# Substitutions in a minibinder against the nuclease SfsA

The target is the DNA/RNA nuclease SfsA from Desulfurococcaceae, or possibly one domain of it. Its site spans strands, loops and helices, and mixes exposed arginines with hydrophobic side chains and an acidic patch.

Target sequence: MLKLFKLNNLIKCLLIDRLNRFTVRVVVGGEVSLAHLTNTGRLSEYLISGREGFCSVISGPRLNYRLVAVRDIEGYAILDTLTQSRVFEYLLNHGLIPWLSGCSLRKRNFRLGSEVIDYFLECADGARLVELKSAVLRLGGDFASYPDCPTIRGRRQINALAEYSNVFKSCVVFMASLPNVKSFKPYCLGDPDIPHVMRYASGKGVVFKAINSYLDEEGWVVLGDTDLPVSLEC

Starting 82-residue minibinder: MSREEILKIARKFLRLMKRAYKSGDYKGFYNEYMEFAGFLIENGIVPNDKDYDELGPKEAVDYLKELYNNKTLDEVMKEFFS

The predicted pose of the binder on its target:
Amino acid sequence: MLKLFKLNNLIKCLLIDRLNRFTVRVVVGGEVSLAHLTNTGRLSEYLISGREGFCSVISGPRLNYRLVAVRDIEGYAILDTLTQSRVFEYLLNHGLIPWLSGCSLRKRNFRLGSEVIDYFLECADGARLVELKSAVLRLGGDFASYPDCPTIRGRRQINALAEYSNVFKSCVVFMASLPNVKSFKPYCLGDPDIPHVMRYASGKGVVFKAINSYLDEEGWVVLGDTDLPVSLEC
Amino acid sequence: MSREEILKIARKFLRLMKRAYKSGDYKGFYNEYMEFAGFLIENGIVPNDKDYDELGPKEAVDYLKELYNNKTLDEVMKEFFS
Repeated sequence: MLKLFKLNNLIKCLLIDRLNRFTVRVVVGGEVSLAHLTNTGRLSEYLISGREGFCSVISGPRLNYRLVAVRDIEGYAILDTLTQSRVFEYLLNHGLIPWLSGCSLRKRNFRLGSEVIDYFLECADGARLVELKSAVLRLGGDFASYPDCPTIRGRRQINALAEYSNVFKSCVVFMASLPNVKSFKPYCLGDPDIPHVMRYASGKGVVFKAINSYLDEEGWVVLGDTDLPVSLEC
Repeated sequence: MSREEILKIARKFLRLMKRAYKSGDYKGFYNEYMEFAGFLIENGIVPNDKDYDELGPKEAVDYLKELYNNKTLDEVMKEFFS
């Protein structure tokens, strides 16, 4: 396992409850506060009253905290999708993703038809589109999974990559940002249409990859595997 | 939270979202939109029965335009508190 970088400005918190998809109630420094939650998944295995987590301080219009990570069986799962994106970009910029060797970030927020894809990369063999998806759901044993609830937006983005596959090579990267996983598979009970969309996209040439990382006890982002095995089977 | 405080925060969200959308920072727009949706739900301005997080940036802009309905922010928020 490789320590990549340390997250600065983390503050320990305790989870109280989830008010809605975008907001959790936490205790920071003995006081109840609200924290922004960028991951809109169900996250029921993490958002448990009394569970330890890490927040970062933000300067939002209303909220001063963002929930970054929550205690897992060891270390912490990185729930924050902004942090997951930072991990991906760090790996890319440092040449730590062998299957993206020779690729560099050209543009973020690439418009593809009516959708927006996270990254446009310039690679030796041409352009490559990359869409990140949070995969912090743990399924029996050692699987990281996506999604943990229905995701119309996720299905639209994957379908768009497939529809434009004759123009752009592309991949979907599952950020398996939790400790102690050995592979990825889709959670078909979370969204029964996801396996169909993923198989269709795979048949059109969209590549599915998974990257394992998590947060350790000291606040370091730790790399587990940049090429975590991916199954498209439930 | 007072009506005046709610309007102040809503104006700030809308300015940030408009700037991000116009500049092509769609991820920034989307993140601000989600925080705004949480704010609106928590203050009873919109119900927690729509999948606000399933809207893409263009759809979220279209939703905000429907809320405006050719009205200013102040006019829209006045209706929510009437």

All structures and binding outcomes described here come from prediction, and none has been measured. Each mutant is made from the parent, meaning the best design so far, and is compared with it.

## Lysine 27 to arginine and glycine 56 to asparagine

This mutant is predicted to bind far more tightly than the starting design. On binder helix 2, Lys27 forms a salt bridge with target Asp118 and hydrogen bonds to Ser85 and, through its backbone, Asn109. Arg27 gives up Ser85 but adds a salt bridge with Glu89, a hydrogen bond to Tyr119 and packing against Leu82, despite lying near target Arg108. Its broad guanidinium group plausibly suits this cluster of acceptors.

In the binder loop, Gly56 only grazes the target, whereas Asn56 hydrogen bonds to the backbone of target Ser114. Binder Ile9 also gains contact with target Arg62. Neither substitution can be credited alone, and both are carried forward.

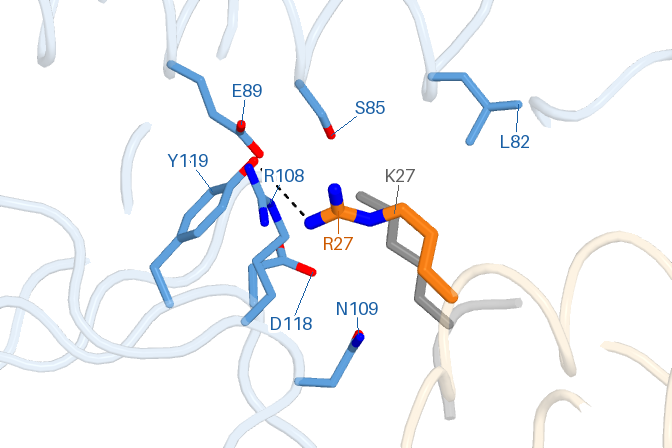
Lysine 27 (gray) to arginine (orange), with target residues in blue, including Ser85, Glu89, Asp118 and Tyr119. Each close-up shows one of several predicted models, with close polar atoms joined by dashes; the text follows the consensus of the predictions, so the two can differ.

## Isoleucine 9 to tyrosine and glutamate 54 to tyrosine

With both tyrosines, modelled binding is much looser than the parent's. In the parent, Ile9 of helix 1 rests against target Arg62, while loop residue Glu54 lies on target Thr151 and Ile152 and hydrogen bonds to the backbone of Ile152 and Arg153. The mutant cannot be placed reliably, so its contacts are unknown. Losing the carboxylate's backbone bonds is one possible cause, and crowding at position 9 is another.

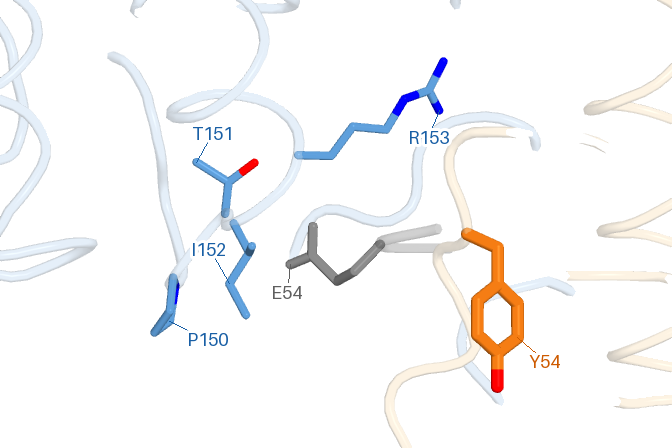
Glutamate 54 to tyrosine, overlaid on the parent's pose beside target Pro150 through Arg153.

## Leucine 55 to aspartate

Applied to this binder, aspartate 55 is predicted to be highly detrimental. Leu55, in the loop, only brushes target Arg153 and Arg156, and the mutant yields no dependable pose. Such slight contacts do not explain the loss, although leucine may help to shape the loop.

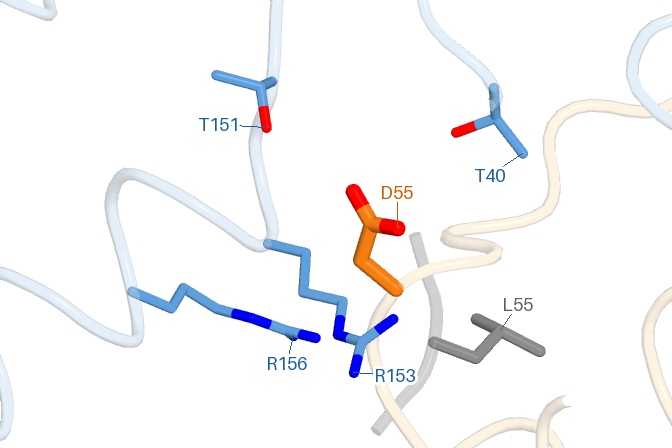
Leucine 55 to aspartate, overlaid on the parent's pose near target Thr40, Thr151, Arg153 and Arg156.

## Glutamate 32 to valine and isoleucine 41 to valine

The double valine mutant is expected to bind far more loosely than the parent. On helix 2, Glu32 skims target Pro61, and Val32 has no stable partner. Ile41 lightly touches target Asn20 and Phe22, while Val41 packs against Asn20. These small changes leave the result unexplained, though valine's low helix propensity may contribute.

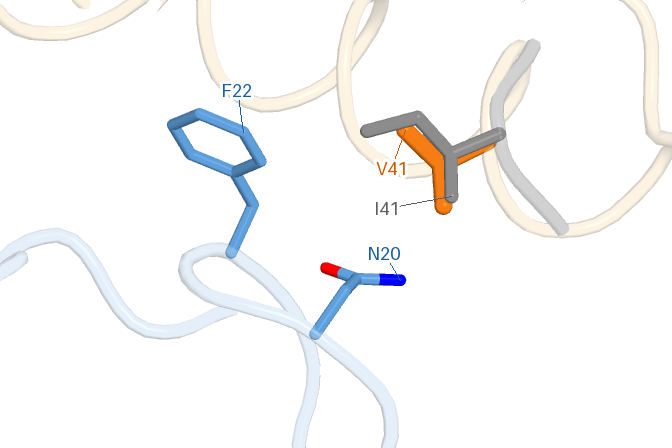
Isoleucine 41 to valine, with target Asn20 and Phe22.

## Lysine 12 to asparagine

With asparagine 12, computed binding is looser than the parent's. Lys12 of helix 1 lies against target Pro61, which the shorter asparagine hardly reaches, and binder Ile9 loses its contact with target Arg62. Lysine's long aliphatic stem probably offers the proline ring a better surface than a small amide does.

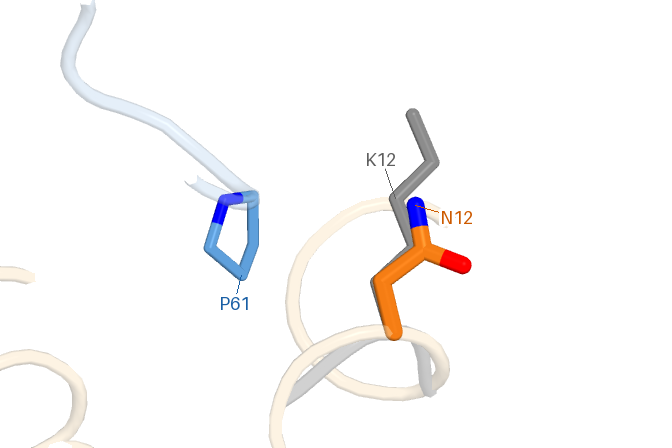
Lysine 12 to asparagine, with target Pro61.

## Arginine 27 to proline

Proline 27 is predicted to be severely detrimental to binding. It touches only target Asn109, forfeiting arginine's salt bridges with Glu89 and Asp118, its hydrogen bonds and its packing against Leu82. Contacts also disappear between binder Tyr26 and target Val116, and between binder Glu35 and target Leu63. Proline lacks the reach and charge for the acidic patch and may also distort helix 2.

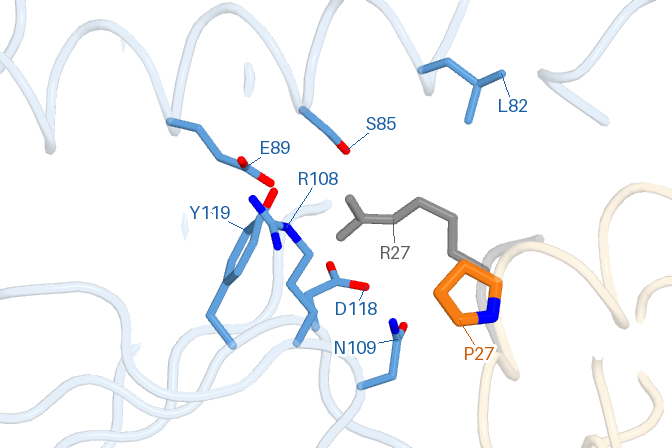
Arginine 27 to proline, with target residues including Glu89, Asn109 and Asp118.

## Aspartate 53 to tryptophan

The tryptophan 53 mutant is expected to bind more loosely than the parent. Both side chains pack from the binder loop against target Arg21, Phe22 and Thr40, but only aspartate forms a salt bridge with Arg21 and a hydrogen bond to Thr40. Binder Asp51 loses its own bridge to Arg21 as well. Aromatic packing apparently cannot replace these polar interactions.

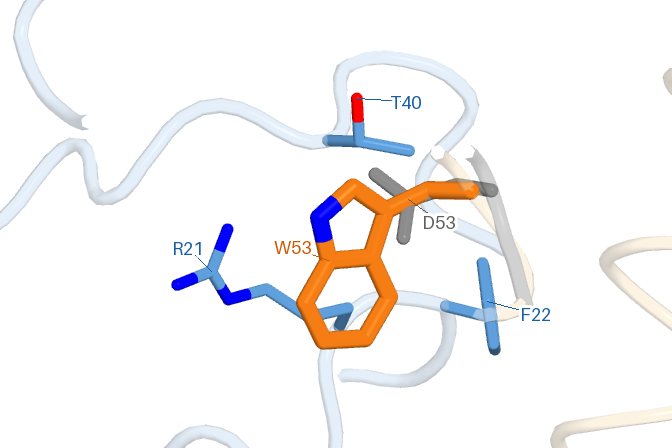
Aspartate 53 to tryptophan, with target Arg21, Phe22 and Thr40.

## Glutamate 32 to lysine

With lysine 32, modelled binding is on par with the parent's. Glu32 grazes target Pro61, Lys32 grazes Gly60 and Pro61, and binder Ile9 gains packing against Pro61. Charge seems to matter little at this peripheral position on helix 2, and the parent is retained.

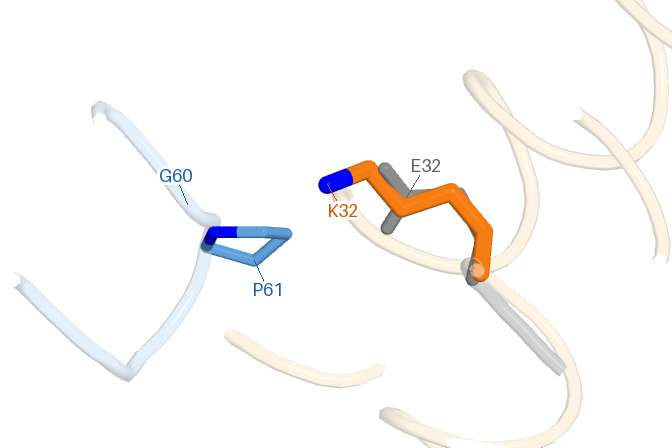
Glutamate 32 to lysine, with target Gly60 and Pro61.

## Glutamate 42 to valine and glutamate 59 to aspartate

Together, these substitutions are predicted to be strongly detrimental. Glu42 of helix 2 hydrogen bonds to target Asn20 and Thr23 and pairs with Arg62, whereas Val42 keeps only the packing against Thr23. On helix 3, Glu59 forms a salt bridge with target Arg156 that the shorter Asp59 does not maintain. New contacts from binder Arg27 to target Ser85 and from binder Ile41 to target Asn20 evidently do not compensate. This mutant cannot show which substitution costs more.

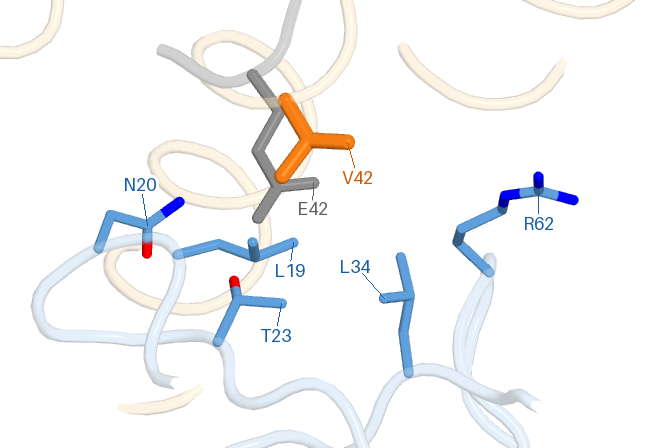
Glutamate 42 to valine, with target residues including Asn20, Thr23 and Arg62.

## Glutamate 42 to tyrosine

The tyrosine 42 mutant is expected to bind less tightly than the parent. Glutamate's polar bonds to target Asn20, Thr23 and Arg62 give way to packing against Leu19, Leu34 and Arg62. The ring no longer rests on Thr23 and may be too bulky for the space beside it.

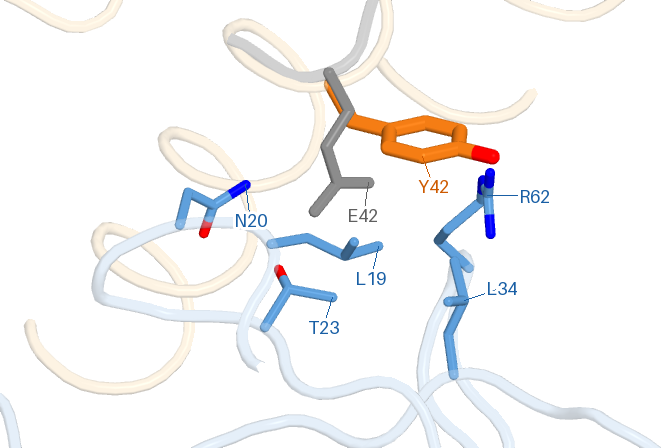
Glutamate 42 to tyrosine, with target residues including Leu19, Leu34 and Arg62.

## Glutamate 42 to isoleucine

With isoleucine 42, computed binding roughly matches that of the parent, which is retained. Ile42 loses glutamate's hydrogen bonds and salt bridge but stays against target Thr23, and binder Ile9 gains contact with target Pro61. Those polar bonds therefore appear dispensable, which points to shape as tyrosine's problem. Valine makes the same contact as isoleucine, so suspicion in the earlier double mutant shifts toward Asp59, though it is not tested alone.

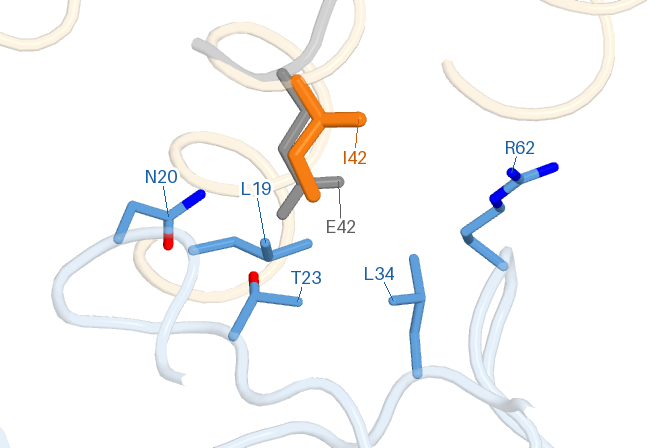
Glutamate 42 to isoleucine, with target residues including Asn20, Thr23 and Arg62.

## Lysine 58 to aspartate

Applied to this binder, aspartate 58 is predicted to be beneficial. Lys58 of helix 3 has no lasting target contact, whereas Asp58 forms a salt bridge with target Arg111. Reversing the charge probably turns an unfavorable neighbor of this arginine into a partner. Binder Ile9 meanwhile shifts from target Arg62 to Pro61. This mutant becomes the parent.

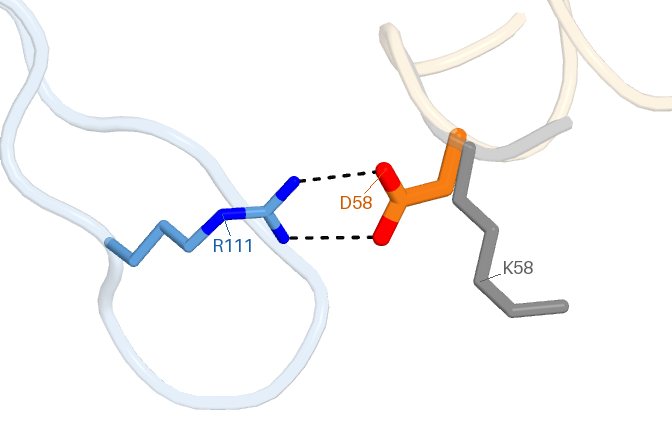
Lysine 58 to aspartate, with target Arg111.

## Glutamate 59 to glutamine

The glutamine 59 mutant is expected to bind about as well as the parent and is not carried forward. The salt bridge from helix 3 to target Arg156 becomes a hydrogen bond. Glutamine keeps glutamate's length and the contact, while aspartate keeps the charge and loses the contact, suggesting that reach matters more here.

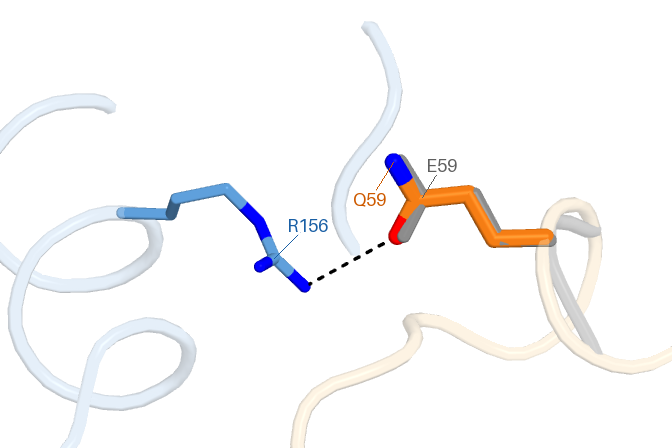
Glutamate 59 to glutamine, with target Arg156.

## Alanine 37 to methionine

With methionine 37, modelled binding is comparable to the parent's. Either side chain packs from helix 2 against target Phe22. Binder Tyr30 gains a hydrogen bond to target Arg153, while binder Ile9 leaves target Pro61. The extra hydrophobic bulk seems to bring no net benefit, and alanine stays.

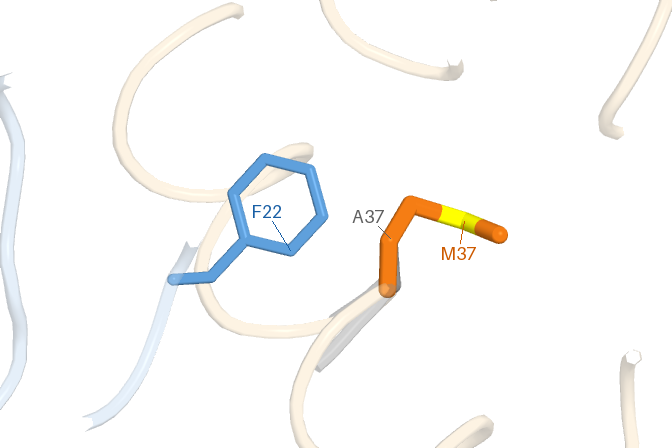
Alanine 37 to methionine, with target Phe22.

## Arginine 27 to lysine and isoleucine 41 to serine

This pair is predicted to be highly detrimental to binding. Lys27 keeps target Leu82, Asn109 and Asp118 and regains Ser85, but loses Glu89 and Tyr119. Ile41 packs against target Phe22 in this parent, whereas the small, polar Ser41 makes no stable contact. Binder Ala37 also leaves Phe22, Ile9 leaves target Pro61, and Glu35 loses its bond to the backbone of target Leu63. Helix 2 may be loosened at both ends, but the two effects cannot be separated.

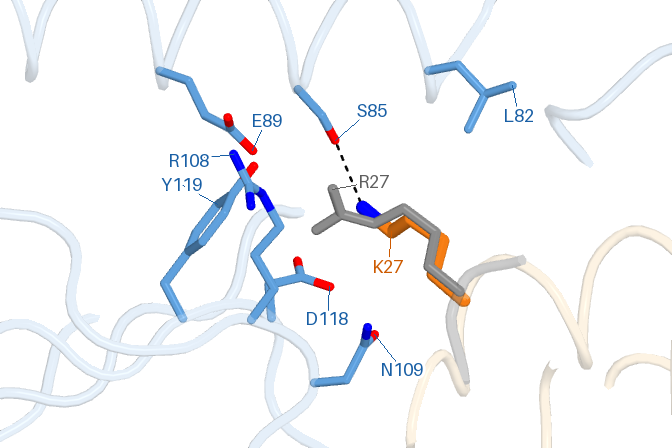
Arginine 27 to lysine, with target residues including Ser85, Glu89, Asp118 and Tyr119.

## Tyrosine 26 to lysine

The lysine 26 mutant is expected to bind far more loosely than the parent. Tyr26 of helix 2 lies against target Asn109, Arg111 and Val116 and hydrogen bonds to Arg111, while Lys26 retains only Asn109. Binder Arg27 loses its bond to target Tyr119, although binder Met34 gains contact with target Thr38. Removing the ring and placing a positive charge near Arg111 probably both contribute.

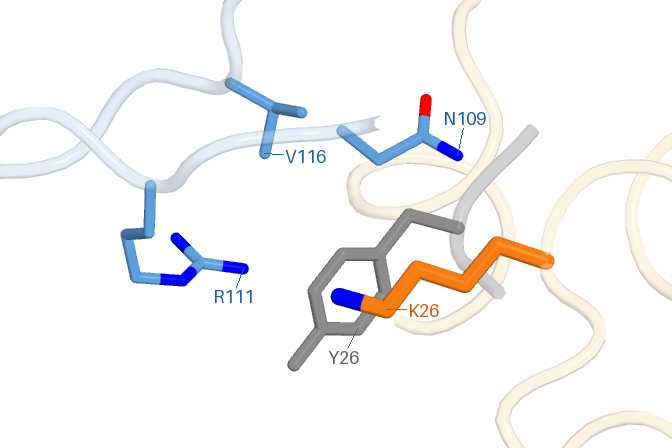
Tyrosine 26 to lysine, with target Asn109, Arg111 and Val116.

## The final design

The best design carries lysine 27 to arginine, glycine 56 to asparagine and lysine 58 to aspartate. It is predicted to bind far better than the starting design, with a confidently modelled interface.

Final sequence: MSREEILKIARKFLRLMKRAYKSGDYRGFYNEYMEFAGFLIENGIVPNDKDYDELNPDEAVDYLKELYNNKTLDEVMKEFFS

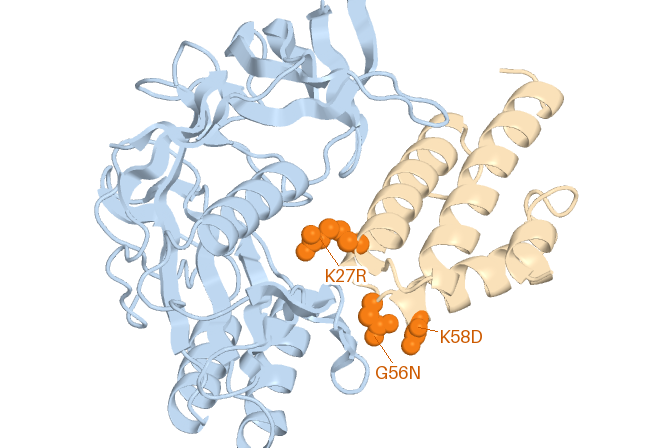
The final complex, with the target pale blue, the binder pale orange and the side chains that differ from the start as orange spheres.

## What the predictions favor

On binder helix 2, the predictions favor tyrosine at 26 against target Arg111 and Val116, and arginine at 27 reaching target Glu89 and Asp118. The gain with Arg27 is seen only alongside Asn56, which bonds to the target backbone. Aspartates at binder positions 53 and 58 suit target Arg21 and Arg111, respectively, and either glutamate or glutamine at 59 reaches target Arg156. Binder Lys12 supplies packing against target Pro61. Leu55 is best kept, as are Glu54 and Ile41, although the evidence for the latter two comes only from double mutants.

There is latitude for glutamate or lysine at 32, alanine or methionine at 37, and glutamate or isoleucine at 42. The predictions disfavor bulky aromatics at 42 and 53, asparagine at 12, lysine at 26, proline at 27 and paired valines at 32 and 41. They also disfavor aspartate at 55, so even on this arginine-rich surface an added negative charge appears to help only where it is placed to meet a partner.